# A minibinder against a cyanobacterial CARDB domain

The target is a CARDB domain-containing protein from Cyanophyceae, or possibly one domain of it: MLISNFEILVKPIAPAGPPGVARTVVQAYFLTISNLDPNSDVSLDIDFTAITPDLSTNVITFFDVIGSNDPSALIPLPGGKKFRRTVTLPACDTGLFLLQPDIIINPALLTAANLEIRGYVEISVSPLSAIPAVQLLVTPEHRGTFIPQDLIPPPDLDFDQLAYALPIAGGKAIIALP

The starting minibinder has 77 residues: QYRRYRPKDLMRAFAENIKDENSRAYRLYQRLKEYFTGDDDDGRYELRAGGMTPEDWREVYALFVTLIFLFQRSRGQ

The two are predicted to dock like this:
């Protein structure tokens, strides 16, 4: 089921201007997912489609229910345009899924400052799931953290962040799968 | 929604909330601590004066941004 668009950024987002006006944003996609089944765990396939450019090795995911923030790469599906992570969400519980630029393993992304990936997100029940059908509550967001464009620290180093919710496809936060 | 984070406030928040020594966030936080003086016990973190290369700053930025994403408002804000 289609959920939202997404956009991953490591780039300047202001026009040329005085020093300190243009900053690089590191923008990530966040998806809050609640399993509304009262009794059973659910396993979900979370699929990201991006074409121009594709996701390749420029991103990493984290999934969190209990504070572990479990990292994983996305698995490329046949055709090379769709990338998947499978997660398991306990009954009645809520997880936070994060897709971000992989700036830890690939710090050259910060130096190049030209990463811009757009696409869309789908969720389905995994074939490995304990239950074949579920109701979910979902909230997609972007969160962007700002750093100096030239990576030169200013006298007062602050990390600014802007976050906003994304429109949900179909206009409802409660979704029924399949 | 807008937030502004200062490095010292972030270091205190990470020390207070990143407790699972087996987690990826704990390992990233320990790497970030290498760039600061002070320790977890007194909560005083000062960014190391001098000797920081451009590569060191790049790592510091990558570590802060990633940790902010992992521990923003949903866990111990």
């Amino acid at each position: 089921m289609l959920i939202s668009n997404f956009e991953i950024l490591v780039k300047p987002i202001a026009p040329a201007g005085p020093p300190g006006v243009a900053r690089t944003v590191v923008q990530a996609y966040f998806l809050t997912i609640s399993n509304l089944d009262p009794n059973s765990d659910v396993s979900l396939d979370i699929d990201f489609t991006a074409i121009t450019p594709d996701l390749s090795t420029n991103v990493i995911t984290f999934f969190d229910v209990i504070g572990s923030n479990d990292p994983s790469a996305l698995i490329p599906l046949p055709g090379g345009k769709k990338f998947r992570r499978t997660v398991t969400l306990p009954a009645c519980d809520t997880g936070l899924f994060l897709l971000q630029p992989d700036i830890i393993i690939n710090p050259a992304l910060l130096t190049a400052a030209n990463l811009e990936i757009r696409g869309y997100v789908e969720i389905s029940v995994s074939p490995l799931s304990a239950i074949p059908a579920v109701q979910l509550l979902v909230t997609p967001e972007h969160r962007g953290t700002f750093i100096p464009q030239d990576l030169i620290p200013p006298p007062d180093l602050d990390f600014d962040q802007l976050a906003y919710a994304l429109p949900i496809a179909g206009g409802k936060a409660i979704i029924a799968l399949p | 929604q807008y937030r502004r984070y200062r490095p010292k406030d972030l270091m205190r928040a990470f020390a207070e909330n990143i407790k699972d020594e087996n987690s990826r966030a704990y390992r990233l936080y320990q790497r970030l601590k290498e760039y600061f003086t002070g320790d977890d016990d007194d909560g005083r973190y000062e960014l190391r004066a001098g000797g920081m290369t451009p590569e060191d700053w790049r790592e510091v930025y990558a570590l802060f941004v990633t940790l902010i994403f992992l521990f923003q408002r949903s866990r111990g804000q």

The binder meets the target in two main ways. Its first strand pairs, backbone to backbone, with the target's F159, Q161 and A163. Its third helix lies across a sheet bearing the target's F30, F62 and Q100, and reaches the target's I103, I104 and a short helix around P107.

Nothing here is measured in a lab: the structures are predicted, and each effect is judged from a model's assessment of the interface. Every mutant is compared with the baseline, the best design up to that point. Replacements always refer to the binder, and the residues they contact belong to the target.

## Helix 3 and the target's sheet

The first mutant is P7V+F64Y+I68Y. In the starting binder, P7 rests on the target's L157, while F64 and I68 share its F159. The mutant is predicted to be much the weaker binder. V7 and Y64 both touch F159, but Y68 leaves that ring to hydrogen-bond with the target's Q161. Larger, more polar side chains may fit poorly around F159, although no single replacement can be blamed.

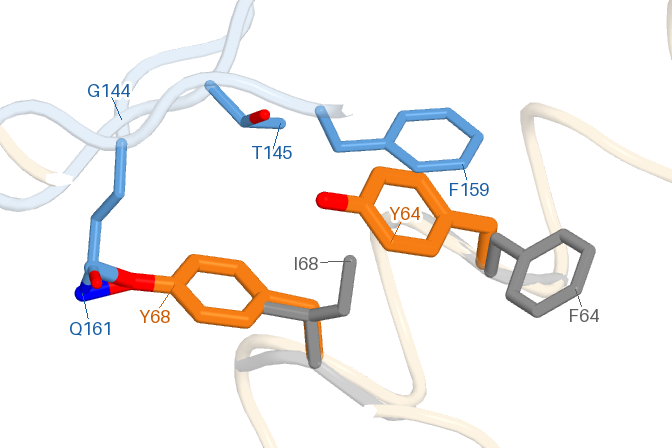
I68Y and F64Y near the target's F159 and Q161, with old side chains in gray, new ones in orange and target residues in blue. The close-ups each come from a single predicted structure, whose polar contacts are dashed; only those that persist from model to model count as bonds in the text.

Y61I+F69N replaces two aromatics. Y61 lies among the target's I147, P148, L151, L157 and F159, and F69 covers a patch including its F30, Q100 and T145. The predicted result is a gain in binding, and this mutant becomes the baseline. I61 keeps most of the tyrosine's partners, trading L157 for L110. The binder's N69 still touches F30 and now hydrogen-bonds to the target's Q100 and Q161, while the binder's R73 gains a salt bridge to the target's D64. An amide plausibly suits two glutamines better than a phenyl ring does, but the replacements share the credit.

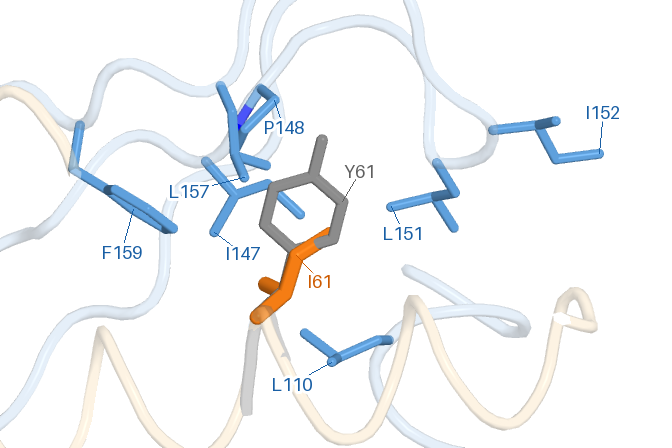
Y61I among the target's L110, I147, P148, L151 and F159.

In R4Y+P7F+N69D, the binder's R4 starts in a salt bridge with the target's D160, P7 on L157, and N69 between the two glutamines. The modelled effect on binding is essentially nothing. Y4 hydrogen-bonds to the target's D158, F7 adds a backbone bond to L157, and D69 keeps the bonds to Q100 and Q161. Aspartate has nearly the shape of asparagine and can accept hydrogen bonds from glutamine, which probably explains the tolerance.

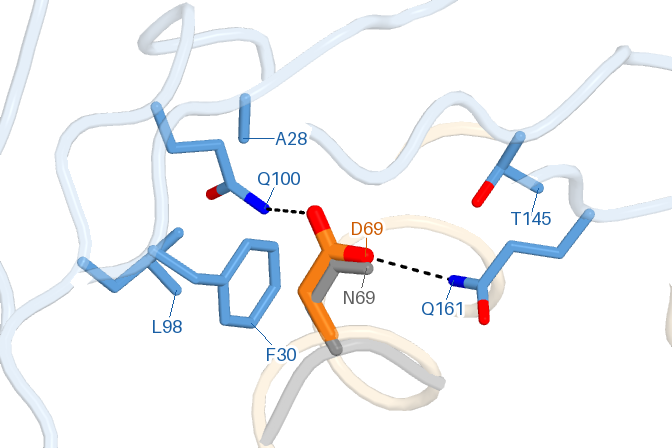
N69D beside the target's F30, Q100 and Q161.

## The paired strand and the middle of helix 3

R4Q+Y5T+A62D changes R4, with its bridge to the target's D160; Y5, paired with the backbone of F159; and A62, which sits against I103 and I104. This mutant is expected to bind far more weakly than the baseline. Q4 hydrogen-bonds to D160, and T5 keeps the pairing and bonds to Q161, but the binder's N69 loses its own bond to Q161. D62 touches only I103. A carboxylate pressed against a hydrocarbon side chain gives up water for little return, so it is one likely cost.

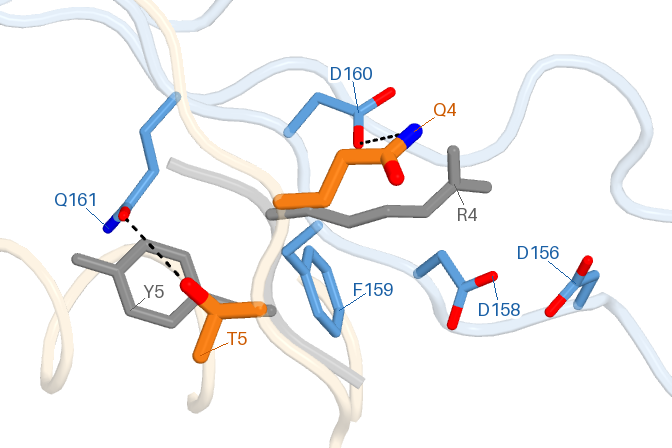
R4Q and Y5T along the target's D158, F159, D160 and Q161.

Y5Q+I68M+N69V alters the binder's Y5 and I68, both at the target's F159, and its N69, bonded to Q100 and Q161. Here the prediction is a large loss of binding. Q5 preserves the strand pairing, M68 spreads over F159 and Q161, and V69 touches the target's F30 and L98. Valine has no side-chain group to offer the glutamines, and the extra nonpolar contact apparently does not compensate.

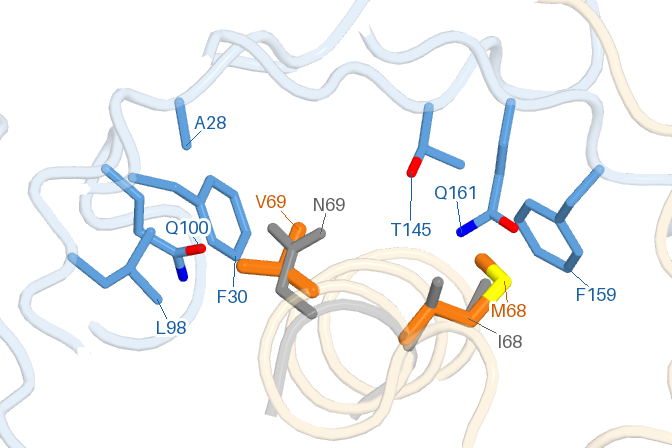
N69V and I68M near the target's F30, L98, Q100, F159 and Q161.

## The ends of helix 3 and their surroundings

In D42T+W57L+R73L, D42 is a loop residue with no lasting target contact. W57 lies on the target's P153 and L157, and R73 bridges to its D64 while touching L96. The replacements do essentially nothing to predicted binding. T42 stays clear of the target, L57 shifts to L151, I152 and P155, and L73 keeps L96. Neither the tryptophan nor the salt bridge seems essential.

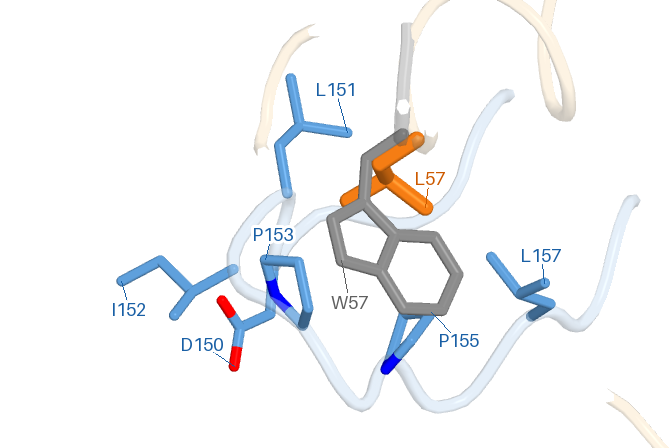
W57L beside the target's L151, I152, P153, P155 and L157.

R4H+A62P again changes the arginine facing the target's D160 and the alanine against its I103 and I104. In the model, it binds neither more nor less strongly than the baseline. H4 hydrogen-bonds to both D158 and D160, and P62 keeps the isoleucines and adds L110. Proline often disrupts a helix, but its compact nonpolar ring may suit this spot better than aspartate does.

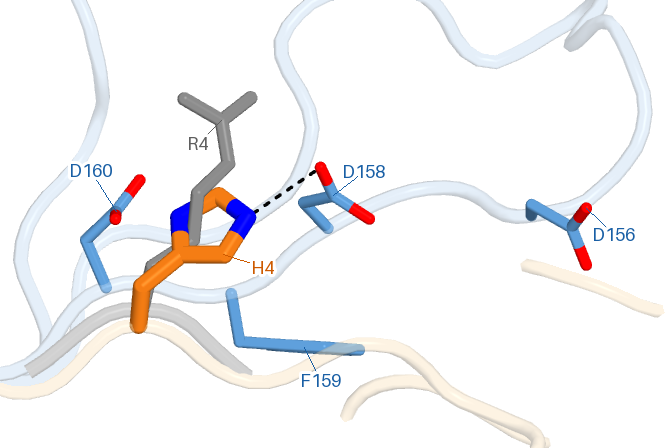
R4H facing the target's D158 and D160.

R58Y+R73N removes two arginines. R58 touches the target's P107 and hydrogen-bonds to T111, and R73 meets its D64 and L96. The computed result is parity with the baseline. Y58 lies on L110, T111 and L151, while N73 hydrogen-bonds to the target's N69 and the backbone of L96. These new contacts may simply offset the old ones.

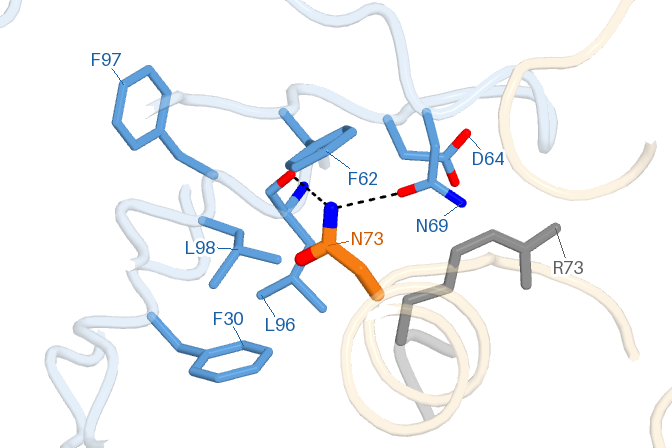
R73N near the target's D64, N69 and L96.

## Strand 1 and the residues around the target's F159

Y2T+F64W replaces Y2, which lies against and hydrogen-bonds to the target's D160, and the binder's F64, on F159. Together they are predicted to reduce binding. T2 touches the target's L162 instead of D160, and W64 stays on F159. The tryptophan may be too bulky, or the lost D160 contact may matter; this mutant cannot separate the two.

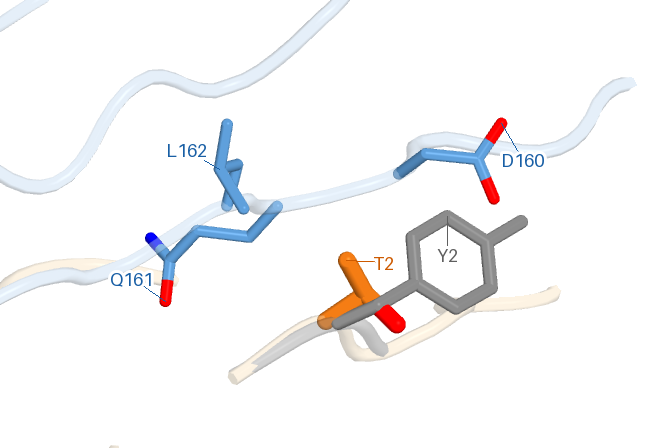
Y2T beside the target's D160, Q161 and L162.

L63K+F64L+N69G changes the binder's L63, on the target's I104, its F64, on F159, and its N69, at F30 and the glutamines. The modelled mutant is the weaker binder. L64 still rests on F159, but K63 only grazes I104, and G69 hardly reaches F30. Glycine gives up the side-chain hydrogen bonds and tends to loosen a helix, so it is a likely contributor alongside the lysine.

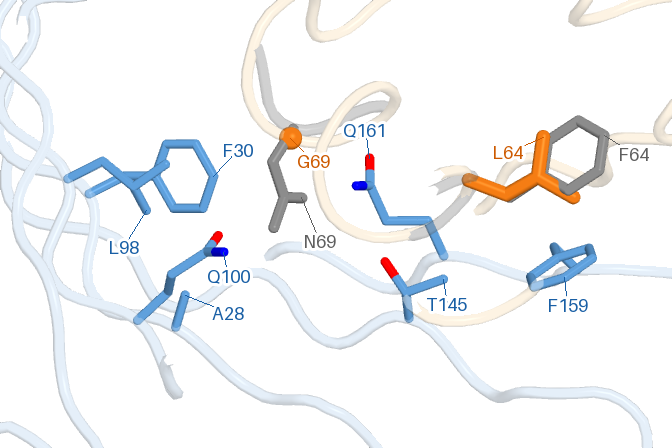
N69G and F64L near the target's F30, Q100, F159 and Q161.

In Y2K+Y5W+I68P, Y2 begins at the target's D160, with Y5 and I68 at F159. Predicted binding falls far below the baseline. K2 forms a salt bridge with D160 as the binder's R4 loses its own, and W5 keeps the backbone pairing. P68 makes no lasting contact with the target. Like the earlier tyrosine, it leaves F159, and it may also distort helix 3.

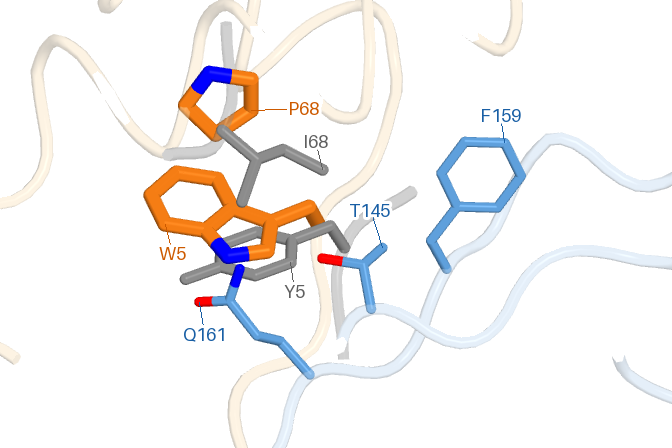
Y5W and I68P near the target's T145, F159 and Q161.

Q1E+R3K changes two residues that pair with the target's backbone, Q1 with A163 and R3 with Q161. The expected effect on binding is negligible. Both pairings survive, presumably because they use main-chain atoms that these replacements leave intact.

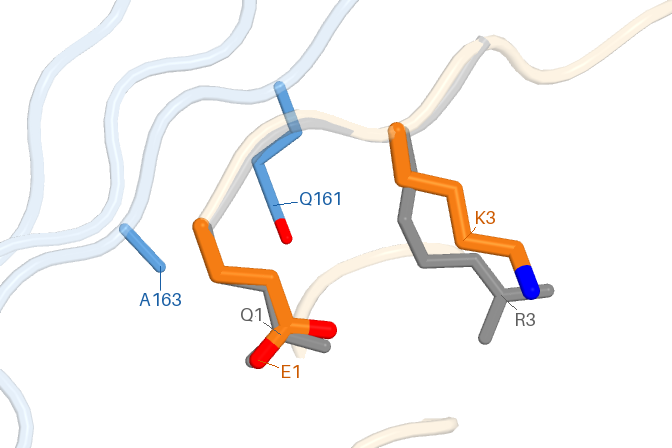
Q1E and R3K opposite the target's A163 and Q161.

## The face of helix 3 and the target's loops

R6K+T66N+L70V starts from R6, bridged to the target's D158; T66, which touches its F62 and I104 and hydrogen-bonds to Q100; and L70, on the target's F62 and N69. The mutant is computed to bind more weakly than the baseline. K6 and V70 keep their partners, whereas N66 retains only I104. Threonine offers both a methyl group for packing and a hydroxyl for bonding, and losing that combination is the most visible explanation.

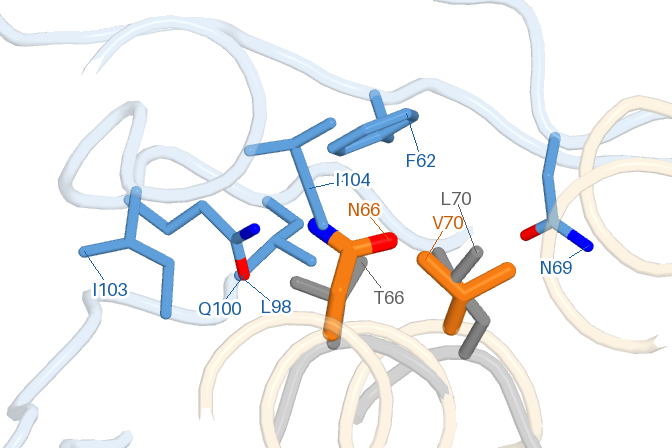
T66N and L70V near the target's F62, N69, Q100 and I104.

Q1F+S23T+N69L changes Q1, paired with the target's A163; S23, which brushes its G67 and S68; and the binder's N69, at F30, Q100 and Q161. The prediction is a large loss of binding. The model cannot place this mutant reliably on the target, so there are no new contacts to interpret. Leucine, like valine, cannot bond to the glutamines through its side chain, but the cause remains uncertain.

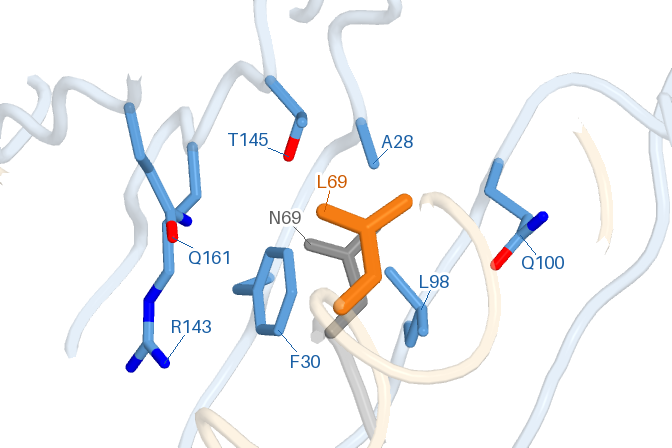
N69L with the target's F30, Q100 and Q161.

In Y2L+R24K+R58Y, Y2 starts on the target's D160, R24 on its F62 and P71, and R58 on P107 and T111. Modelled binding is essentially unchanged. L2 only skims the target's strand, K24 keeps P71, and Y58 again lies on L110, T111 and L151. The bond from Y2 to D160 thus looks dispensable, which shifts suspicion in Y2T+F64W toward the tryptophan.

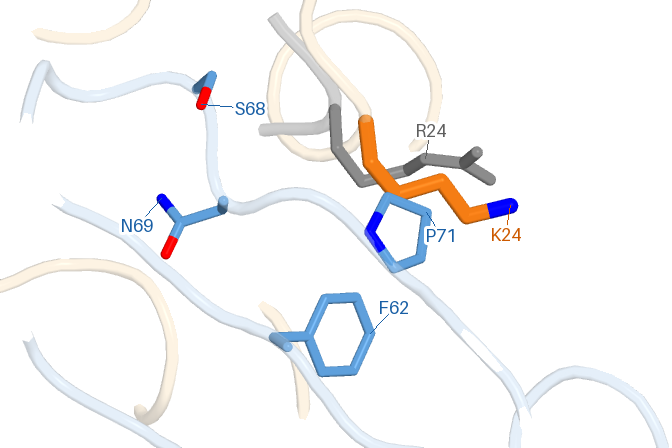
R24K near the target's F62 and P71.

Q1S+R58I+F64L replaces Q1, paired with the target's A163; R58, at its P107 and T111; and the binder's F64, on F159. This mutant is predicted to be the stronger binder and becomes the baseline. S1 and L64 keep their partners, while I58 packs against P107, L110 and T111. The binder's R73 loses its salt bridge. A branched nonpolar side chain plausibly fits the target's short helix well, though no mutant isolates R58I. The result also suggests that F64L was not the main problem in L63K+F64L+N69G.

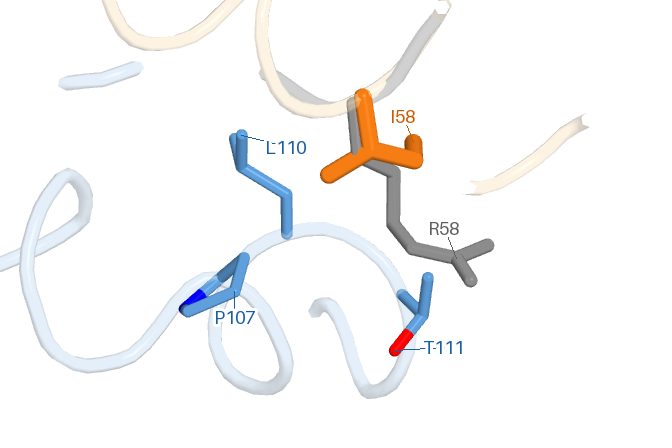
R58I against the target's P107, L110 and T111.

R4N+I61A+N69S shortens three side chains. R4 bridges to the target's D158 and D160, I61 lies on I147 and F159, and the binder's N69 bonds to Q100 and Q161. The computed outcome is a steep drop in binding from the new baseline. N4 has no persistent contact, A61 exchanges I147 for L151, and S69 keeps only Q100. Reduced reach at several places probably adds up.

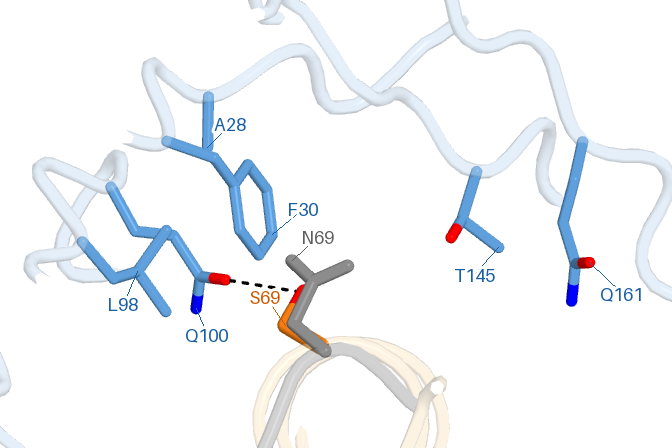
N69S near the target's F30, Q100 and Q161.

P7A+R73L changes P7, on the target's L157 and F159, and R73, now touching only L96. It does essentially nothing to predicted binding. A7 gains a backbone bond to L157, and L73 spreads over the target's F30, F62, D64, L96 and L98, while the binder's R4 loses its bridge to D160. A broader set of contacts need not mean a better interface.

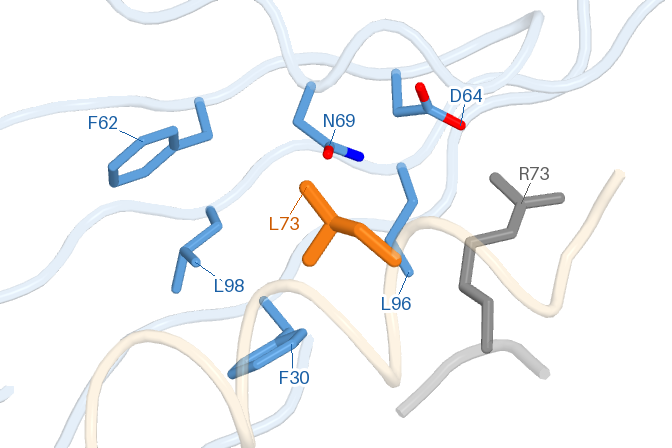
R73L among the target's F30, F62, D64, L96 and L98, with the old binder laid onto the new pose.

## The whole interface

The best design carries Y61I+F69N and Q1S+R58I+F64L. It has a confidently modelled interface and is predicted to bind better than the starting design: SYRRYRPKDLMRAFAENIKDENSRAYRLYQRLKEYFTGDDDDGRYELRAGGMTPEDWIEVIALLVTLINLFQRSRGQ

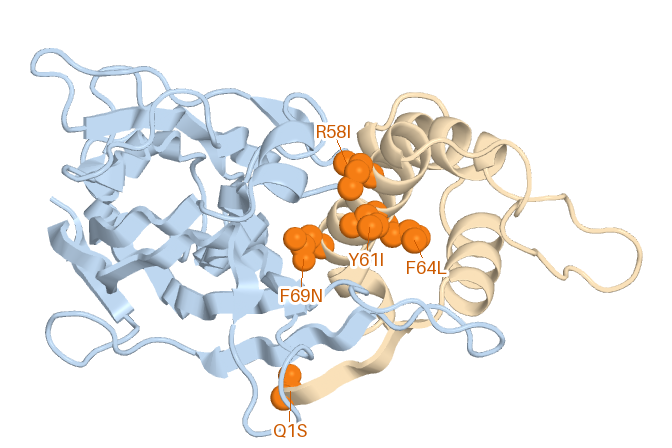
The final complex, with the target in pale blue, the binder in pale orange and side chains that differ from the start as orange spheres.

The predictions favor a binder whose first strand pairs with the target's F159, Q161 and A163. Binder positions 1 and 3 allow some variety, and position 4 accepts arginine, histidine or tyrosine facing the target's aspartates. Y5 is worth keeping, since every mutant that replaces it fares much worse in the model, though always with other changes.

Along helix 3, the predictions favor medium-sized nonpolar side chains: isoleucine at 58 against the target's short helix, and isoleucine at 61 and 68 with leucine at 64 around its F159. Position 62 appears to need something compact and nonpolar beside the target's I103, with L63 and T66 retained against its I104. At binder position 69, asparagine or aspartate reaches both Q100 and Q161 of the target. Positions 57 and 73 appear more forgiving.

The choices to avoid, all inferred from combined replacements, are charge at binder positions 62 or 63, larger aromatics at 64, alanine at 61, asparagine at 66, departures from isoleucine at 68, and residues at 69 that cannot hydrogen-bond to both of the target's glutamines.